The target is the solute-binding protein family 3/N-terminal domain-containing protein from Agarivorans.

Target sequence: MATLKASCLSASLALSLPAQGVELVFNTYLDPPYVIQDQRELAGVNIEVYELLKKHSNLDISIRLLPLKRAYLMALESPNNCVFAIERSQARESSFTWISPMYISRYAIYQPQQSFTPLSSVADLQQLKIGSYLGSGIGEYLESLGVEVDLAKTNLNSAKKLQRQRTQAWASDILSSAYVHYHYSLGIQKQGFDFYSSLRAIACNKDSDAGALQKLQTSLNQLQKSGKISKILASYEQQYQVDLGL

Starting nanobody, numbered sequentially: EVQLVESGGGVVQPGRSLRLSCAASGFTFSGYTMHWVRQAPGKGLEWIGNINSVDIHMYNPSLKSLVTISRDDSTNTLYLQMNSLRAEDTAIYYCARPRPGYLFPNPDGFDSWGKGTLVTVSS

Structure prediction before any mutation:
Amino acid sequence: MATLKASCLSASLALSLPAQGVELVFNTYLDPPYVIQDQRELAGVNIEVYELLKKHSNLDISIRLLPLKRAYLMALESPNNCVFAIERSQARESSFTWISPMYISRYAIYQPQQSFTPLSSVADLQQLKIGSYLGSGIGEYLESLGVEVDLAKTNLNSAKKLQRQRTQAWASDILSSAYVHYHYSLGIQKQGFDFYSSLRAIACNKDSDAGALQKLQTSLNQLQKSGKISKILASYEQQYQVDLGL
Amino acid sequence: EVQLVESGGGVVQPGRSLRLSCAASGFTFSGYTMHWVRQAPGKGLEWIGNINSVDIHMYNPSLKSLVTISRDDSTNTLYLQMNSLRAEDTAIYYCARPRPGYLFPNPDGFDSWGKGTLVTVSS
């Protein structure tokens, strides 16, 4: 055994490893300031977390920009593909192997700056047409509550629809809304009606390499314990002068 | 008031090394990605690289083998280490603080600059 086995099988079977380094692919989507693109370069909160995970885990990881729904589909259908920084929810739970948590996102409902109808409860949402975007977890959540939701192609496009009076309110996480307020003049409230939080996580294909996913989870846990994920988020809190509730 | 003060420039011979410093005050230095930029005589601004709040670096590909950026958040100081200096590295060297959301190097994306420190590489 050992000799045959070191010689013949060890040559083939005792080292039944795939080719050097299993490659994981993180499929991500534009979501300023989490993911911003300039020409071929990516930057933002999620890119900083990605670089930190890649360095810490020493895994062979690449990142690829796609529309959100296509990124989601890649993780559903292709081994060793993940969708990066997606909202984790009960509806999505059984579809993926989760590497979690990356961070928590707080969400609010934003109205035009000159609105006379302030929101005070979740029940008030039932009478509004609320903007979100295709594939968002917050859009799915609002729909599950029976709320009328308009799904734009991107979160920024949804904010612009509110400005153009195509919707009555806009559902967004707080950091994205701060980015929009800072970089655009859309006449939208700076402070929204807070009502919801969700976990952001890495959702990986269920047939992905278990060893690679375990290393990824271990690295995420260690980066959380060392405070590095929180430090990335705090830098954006400081720059945008917002409280993300972390 | 935001202040960035570069130091450590001077005349050096080709092939030598030099470390530049940038002292920051008037803002929470540890919360910012910080950049080095240089301008050679008669040339436009050239981005050298940056370092974010968790010590992840990005470098101009043409310079990445020659430079190292580091930071010390306890002293609010940014550093640029340059090795194997050449005559073409003669320039005024600046540190810069980016505007929020300007994550890529471009002249419009910085809201604060130092006065610069001159490095002259001559034989």

All structures and effects on binding described here are computed, not measured.

## Step 1: p.Tyr102Phe

Tyr102, in the binder's CDR3, rests against target His183. Removing its hydroxyl is predicted to be tolerated, and the starting design remains the reference, the best so far, on which each change is made. Phe102 keeps the contact, so the hydroxyl appears dispensable.

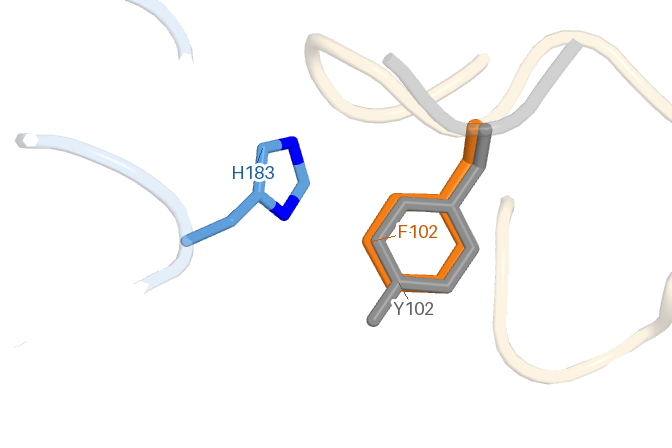
The p.Tyr102Phe change, with the old side chain in gray, the new one in orange and target His183 in blue. These views use one predicted model apiece and draw its polar contacts as dashes; the text goes by what most predictions agree on, which may be fewer bonds.

## Step 2: p.Ile56Arg

Ile56 in CDR2 lies against target Glu51 and Leu52. With arginine here, predicted affinity decreases, and isoleucine stays. The variant cannot be placed reliably, but a compact nonpolar group may suit this helical surface better than a long charged one, despite the nearby glutamate.

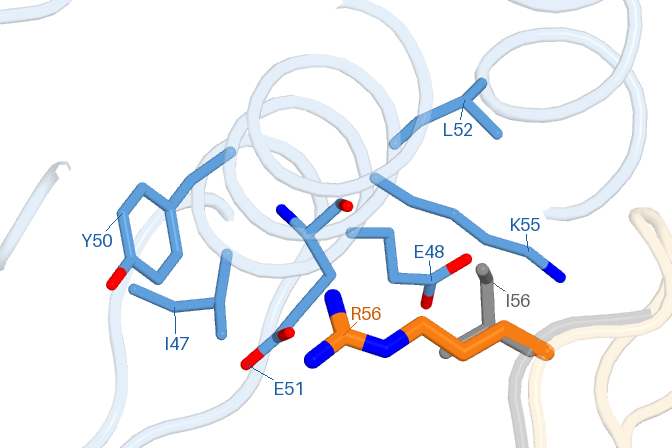
The p.Ile56Arg variant laid onto the reference pose, near target Glu48, Glu51, Leu52 and Lys55.

## Step 3: p.Gly31Phe

Gly31 in CDR1 only grazes target Ser235, Gln238 and Gln239. The phenylalanine variant is a better predicted binder and becomes the reference. Its ring covers target Ala234, Ser235 and Gln238, while a backbone hydrogen bond reaches Gln239. The gain probably comes from burying helix surface that glycine leaves open.

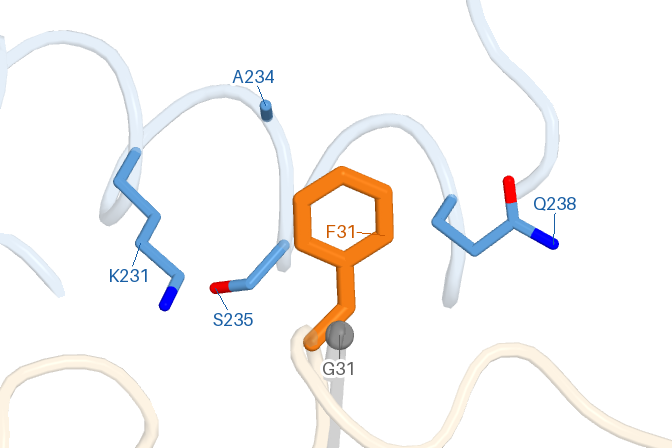
The p.Gly31Phe change beside target Lys231, Ala234, Ser235 and Gln238.

## Step 4: p.Asn52Lys

Asn52 in CDR2 hydrogen-bonds to target Glu48. The lysine variant is expected to be a far weaker binder and is dropped. Its position on the target is uncertain. Although the charges are complementary, lysine may be too long for a space that fits a short amide.

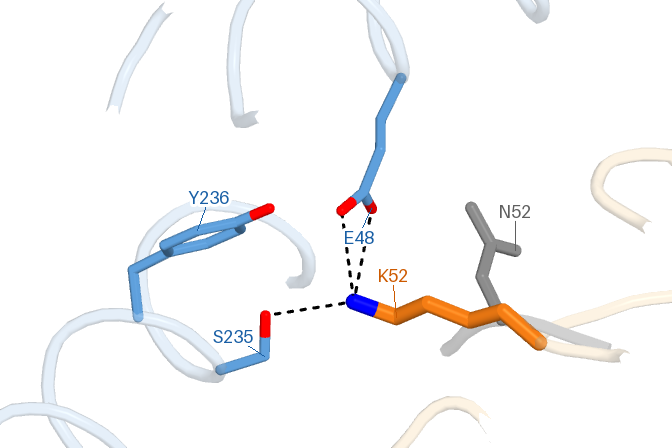
The p.Asn52Lys change with target Glu48, Ser235 and Tyr236.

## Step 5: p.Ser53Val

Ser53 in CDR2 makes a backbone hydrogen bond to target Lys231. Valine ranks higher and is carried forward. It preserves that bond and nestles against target Lys231, Ile232 and Ser235, suggesting that its methyl groups fill a small hollow.

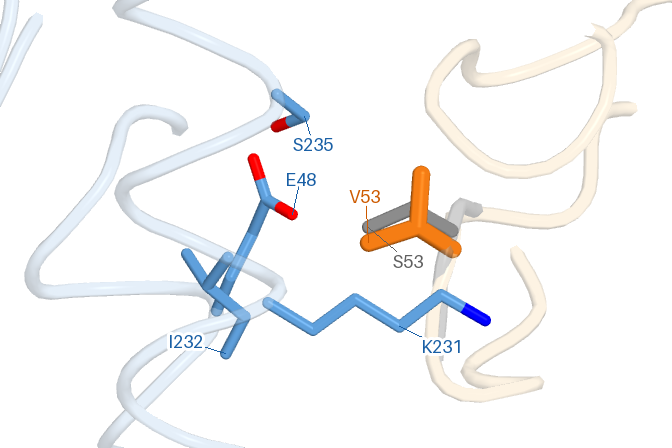
The p.Ser53Val change among target Glu48, Lys231, Ile232 and Ser235.

## Step 6: p.Phe31Asn

In the current reference, Phe31 lies over target Ala234 and Ser235. Asparagine is predicted to be damaging, so phenylalanine is retained. Asn31 touches target Gln238 instead, and binder Val53 and Pro100 lose backbone hydrogen bonds, although Gly101 gains one. A small polar side chain probably covers this patch less well.

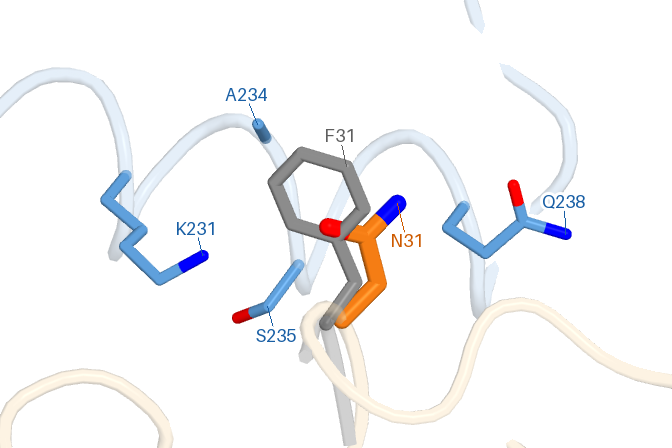
The p.Phe31Asn change beside target Lys231, Ala234, Ser235 and Gln238.

## Step 7: p.Leu103Arg

Leu103 in CDR3 contacts target Ile36 and Ala43. Arginine leaves predicted affinity about the same, and the reference stands. Arg103 leans on target Tyr236 and hydrogen-bonds to it and to Gln239. Among other shifts, binder Asn52 loses its bond to target Glu48, so gains and losses may cancel.

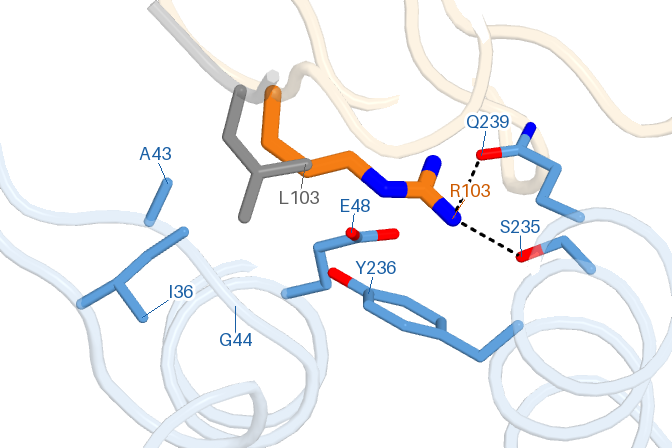
The p.Leu103Arg change with target Ile36, Ala43, Tyr236 and Gln239.

## Step 8: p.Tyr32His

Tyr32 in CDR1 sits against target Gln239. The histidine variant ranks about level with the reference and is not adopted. His32 merely brushes target Gln238 and Gln239, which suggests that the tyrosine contact contributes little.

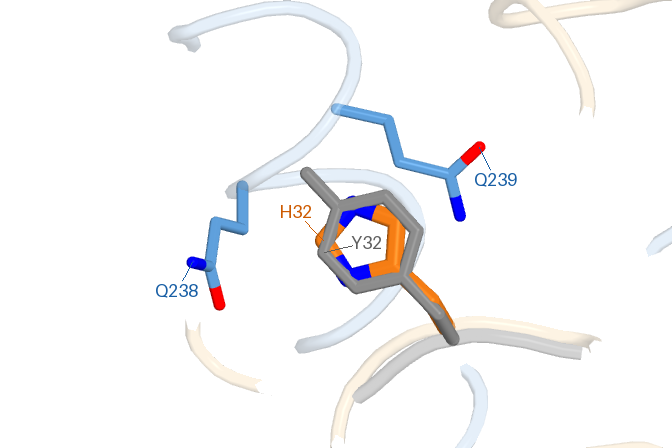
The p.Tyr32His change next to target Gln238 and Gln239.

## Step 9: p.Met58Arg

Met58 in CDR2 has no consistent partner on the target. Predicted affinity increases with arginine, and this variant becomes the reference. Arg58 forms a salt bridge with target Glu51 and a hydrogen bond to the backbone of Leu42. Its reach and positive charge probably bring an acidic patch into fuller use.

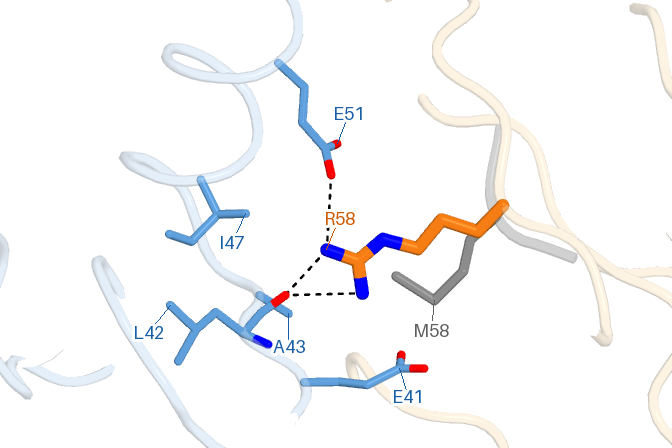
The p.Met58Arg change near target Glu41, Leu42 and Glu51.

## Step 10: p.Leu103Gly

Leu103 now touches target Ile36, Ala43 and Tyr236. Removing its side chain is predicted to be advantageous, and glycine joins the reference. Gly103 only skims target Ala43, while binder Thr28 gains contact with target Gln238 and binder Gly101 switches its backbone hydrogen bond from Tyr240 to Gln239. These contacts do not clearly explain the gain. Glycine may let the loop settle in a way that neither leucine nor arginine allows.

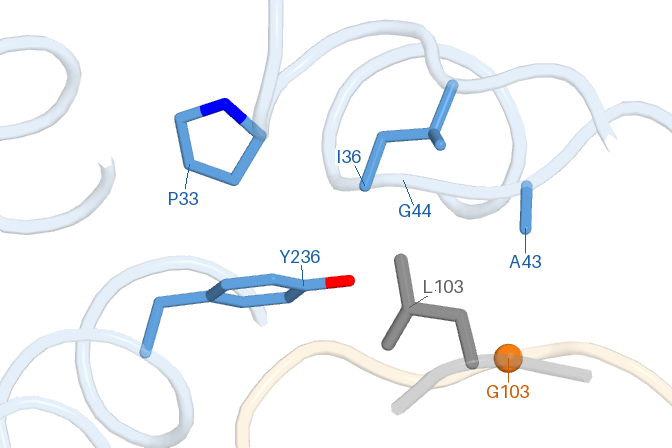
The p.Leu103Gly change with target Ile36, Ala43 and Tyr236.

## Step 11: p.Arg58Lys

In this reference, Arg58 pairs with both Glu41 and Glu51 of the target and bonds to the Leu42 backbone. Lysine gives a comparable predicted binder, and arginine stays. Lys58 keeps only the Glu51 salt bridge, so a positive charge near that glutamate seems to be what matters.

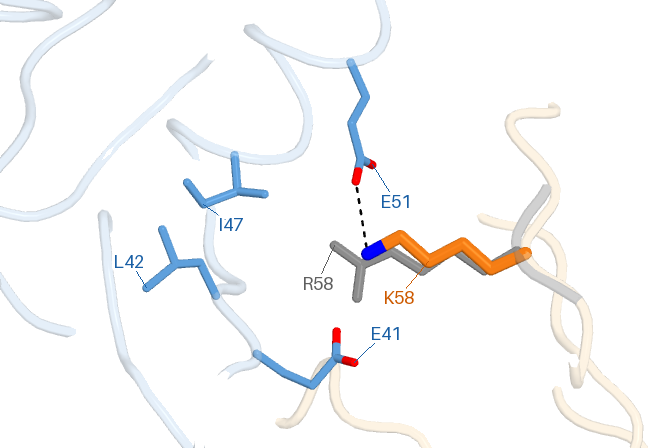
The p.Arg58Lys change near target Glu41, Leu42, Ile47 and Glu51.

## Step 12: p.Phe31Leu

Phe31 covers target Ala234, Ser235 and Gln238, with a backbone hydrogen bond to Gln239. Leucine is predicted to be tolerated, without displacing the reference. It covers the same residues, and its backbone bond goes to Ser235. Given the results for glycine and asparagine, nonpolar bulk appears more important here than aromaticity.

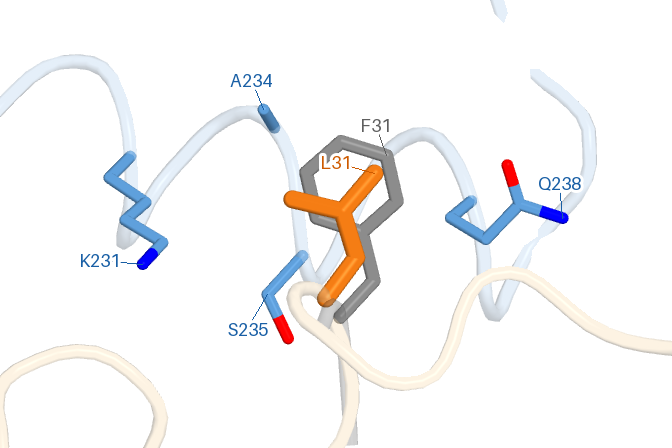
The p.Phe31Leu change beside target Lys231, Ala234, Ser235 and Gln238.

## Step 13: p.Phe104Lys

Phe104 in CDR3 spreads across the target's strands, touching Ile36, Gln37, Asp38, Glu41, Leu42 and Ala43. The lysine variant is a poorer predicted binder and is set aside. Lys104 contacts Glu41 and makes a backbone hydrogen bond to Asp38. Even among acidic neighbours, a flexible charged chain apparently cannot replace the ring's broad face.

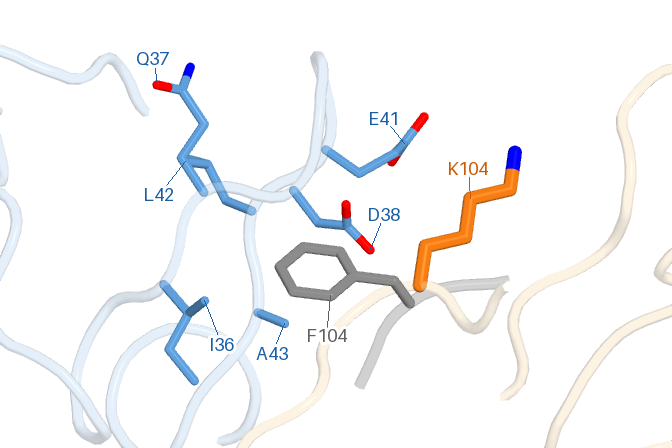
The p.Phe104Lys change against target Ile36, Gln37, Asp38, Glu41, Leu42 and Ala43.

## Step 14: p.Val53Ile

Val53 fits against target Lys231, Ile232 and Ser235. Isoleucine, one carbon larger, ranks lower, and valine is kept. Ile53 retains the backbone bond and the contacts with Lys231 and Ile232 but loses Ser235. Binder Asn52 also loses its bond to target Glu48, and binder Val54 and Ile56 give up some packing. A site that serine underfills may be crowded by isoleucine.

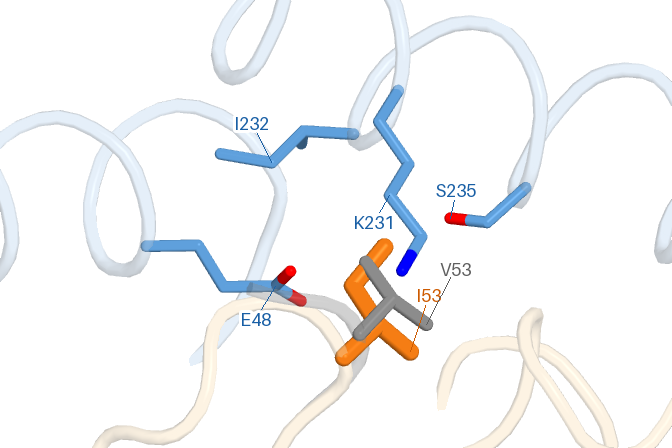
The p.Val53Ile change among target Glu48, Lys231, Ile232 and Ser235.

## The resulting design

The best design overall is that of step 10, combining p.Gly31Phe, p.Ser53Val, p.Met58Arg and p.Leu103Gly. It is expected to be a far stronger binder than the starting nanobody, and its interface is modelled with confidence.

Final sequence: EVQLVESGGGVVQPGRSLRLSCAASGFTFSFYTMHWVRQAPGKGLEWIGNINVVDIHRYNPSLKSLVTISRDDSTNTLYLQMNSLRAEDTAIYYCARPRPGYGFPNPDGFDSWGKGTLVTVSS

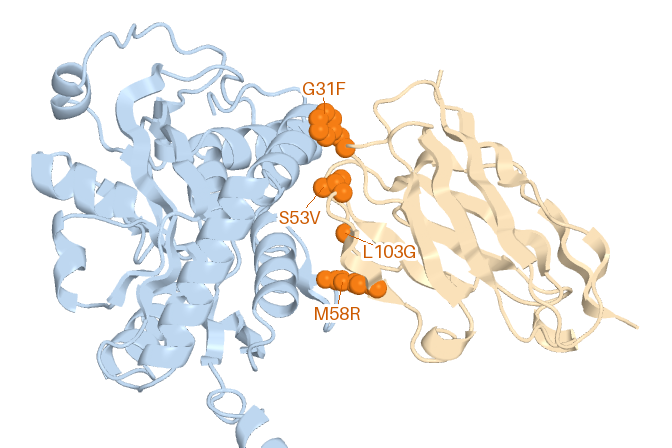
The whole final complex, with the target in pale blue, the binder in pale orange and side chains that differ from the start as orange spheres.

Along the target's helices, the predictions favor nonpolar binder side chains of matched size: phenylalanine or leucine at 31, valine at 53 and isoleucine over arginine at 56. Across its strands, they favor the broad ring of Phe104. The preferred polar partners are a short amide at 52 for target Glu48 and a positive charge at 58 for target Glu51. Glycine does best of the residues tried at 103, while 32 and 102 tolerate a change of ring. Binder Thr28, Val54, Pro100 and Gly101 also contact the target, and framework Asp73 forms a salt bridge with target Lys231, but their importance is untested.

The predictions argue against asparagine or glycine at 31, serine or isoleucine at 53, and long positive side chains at 52, 56 or 104, even though each of those last sites has an acidic target residue close by.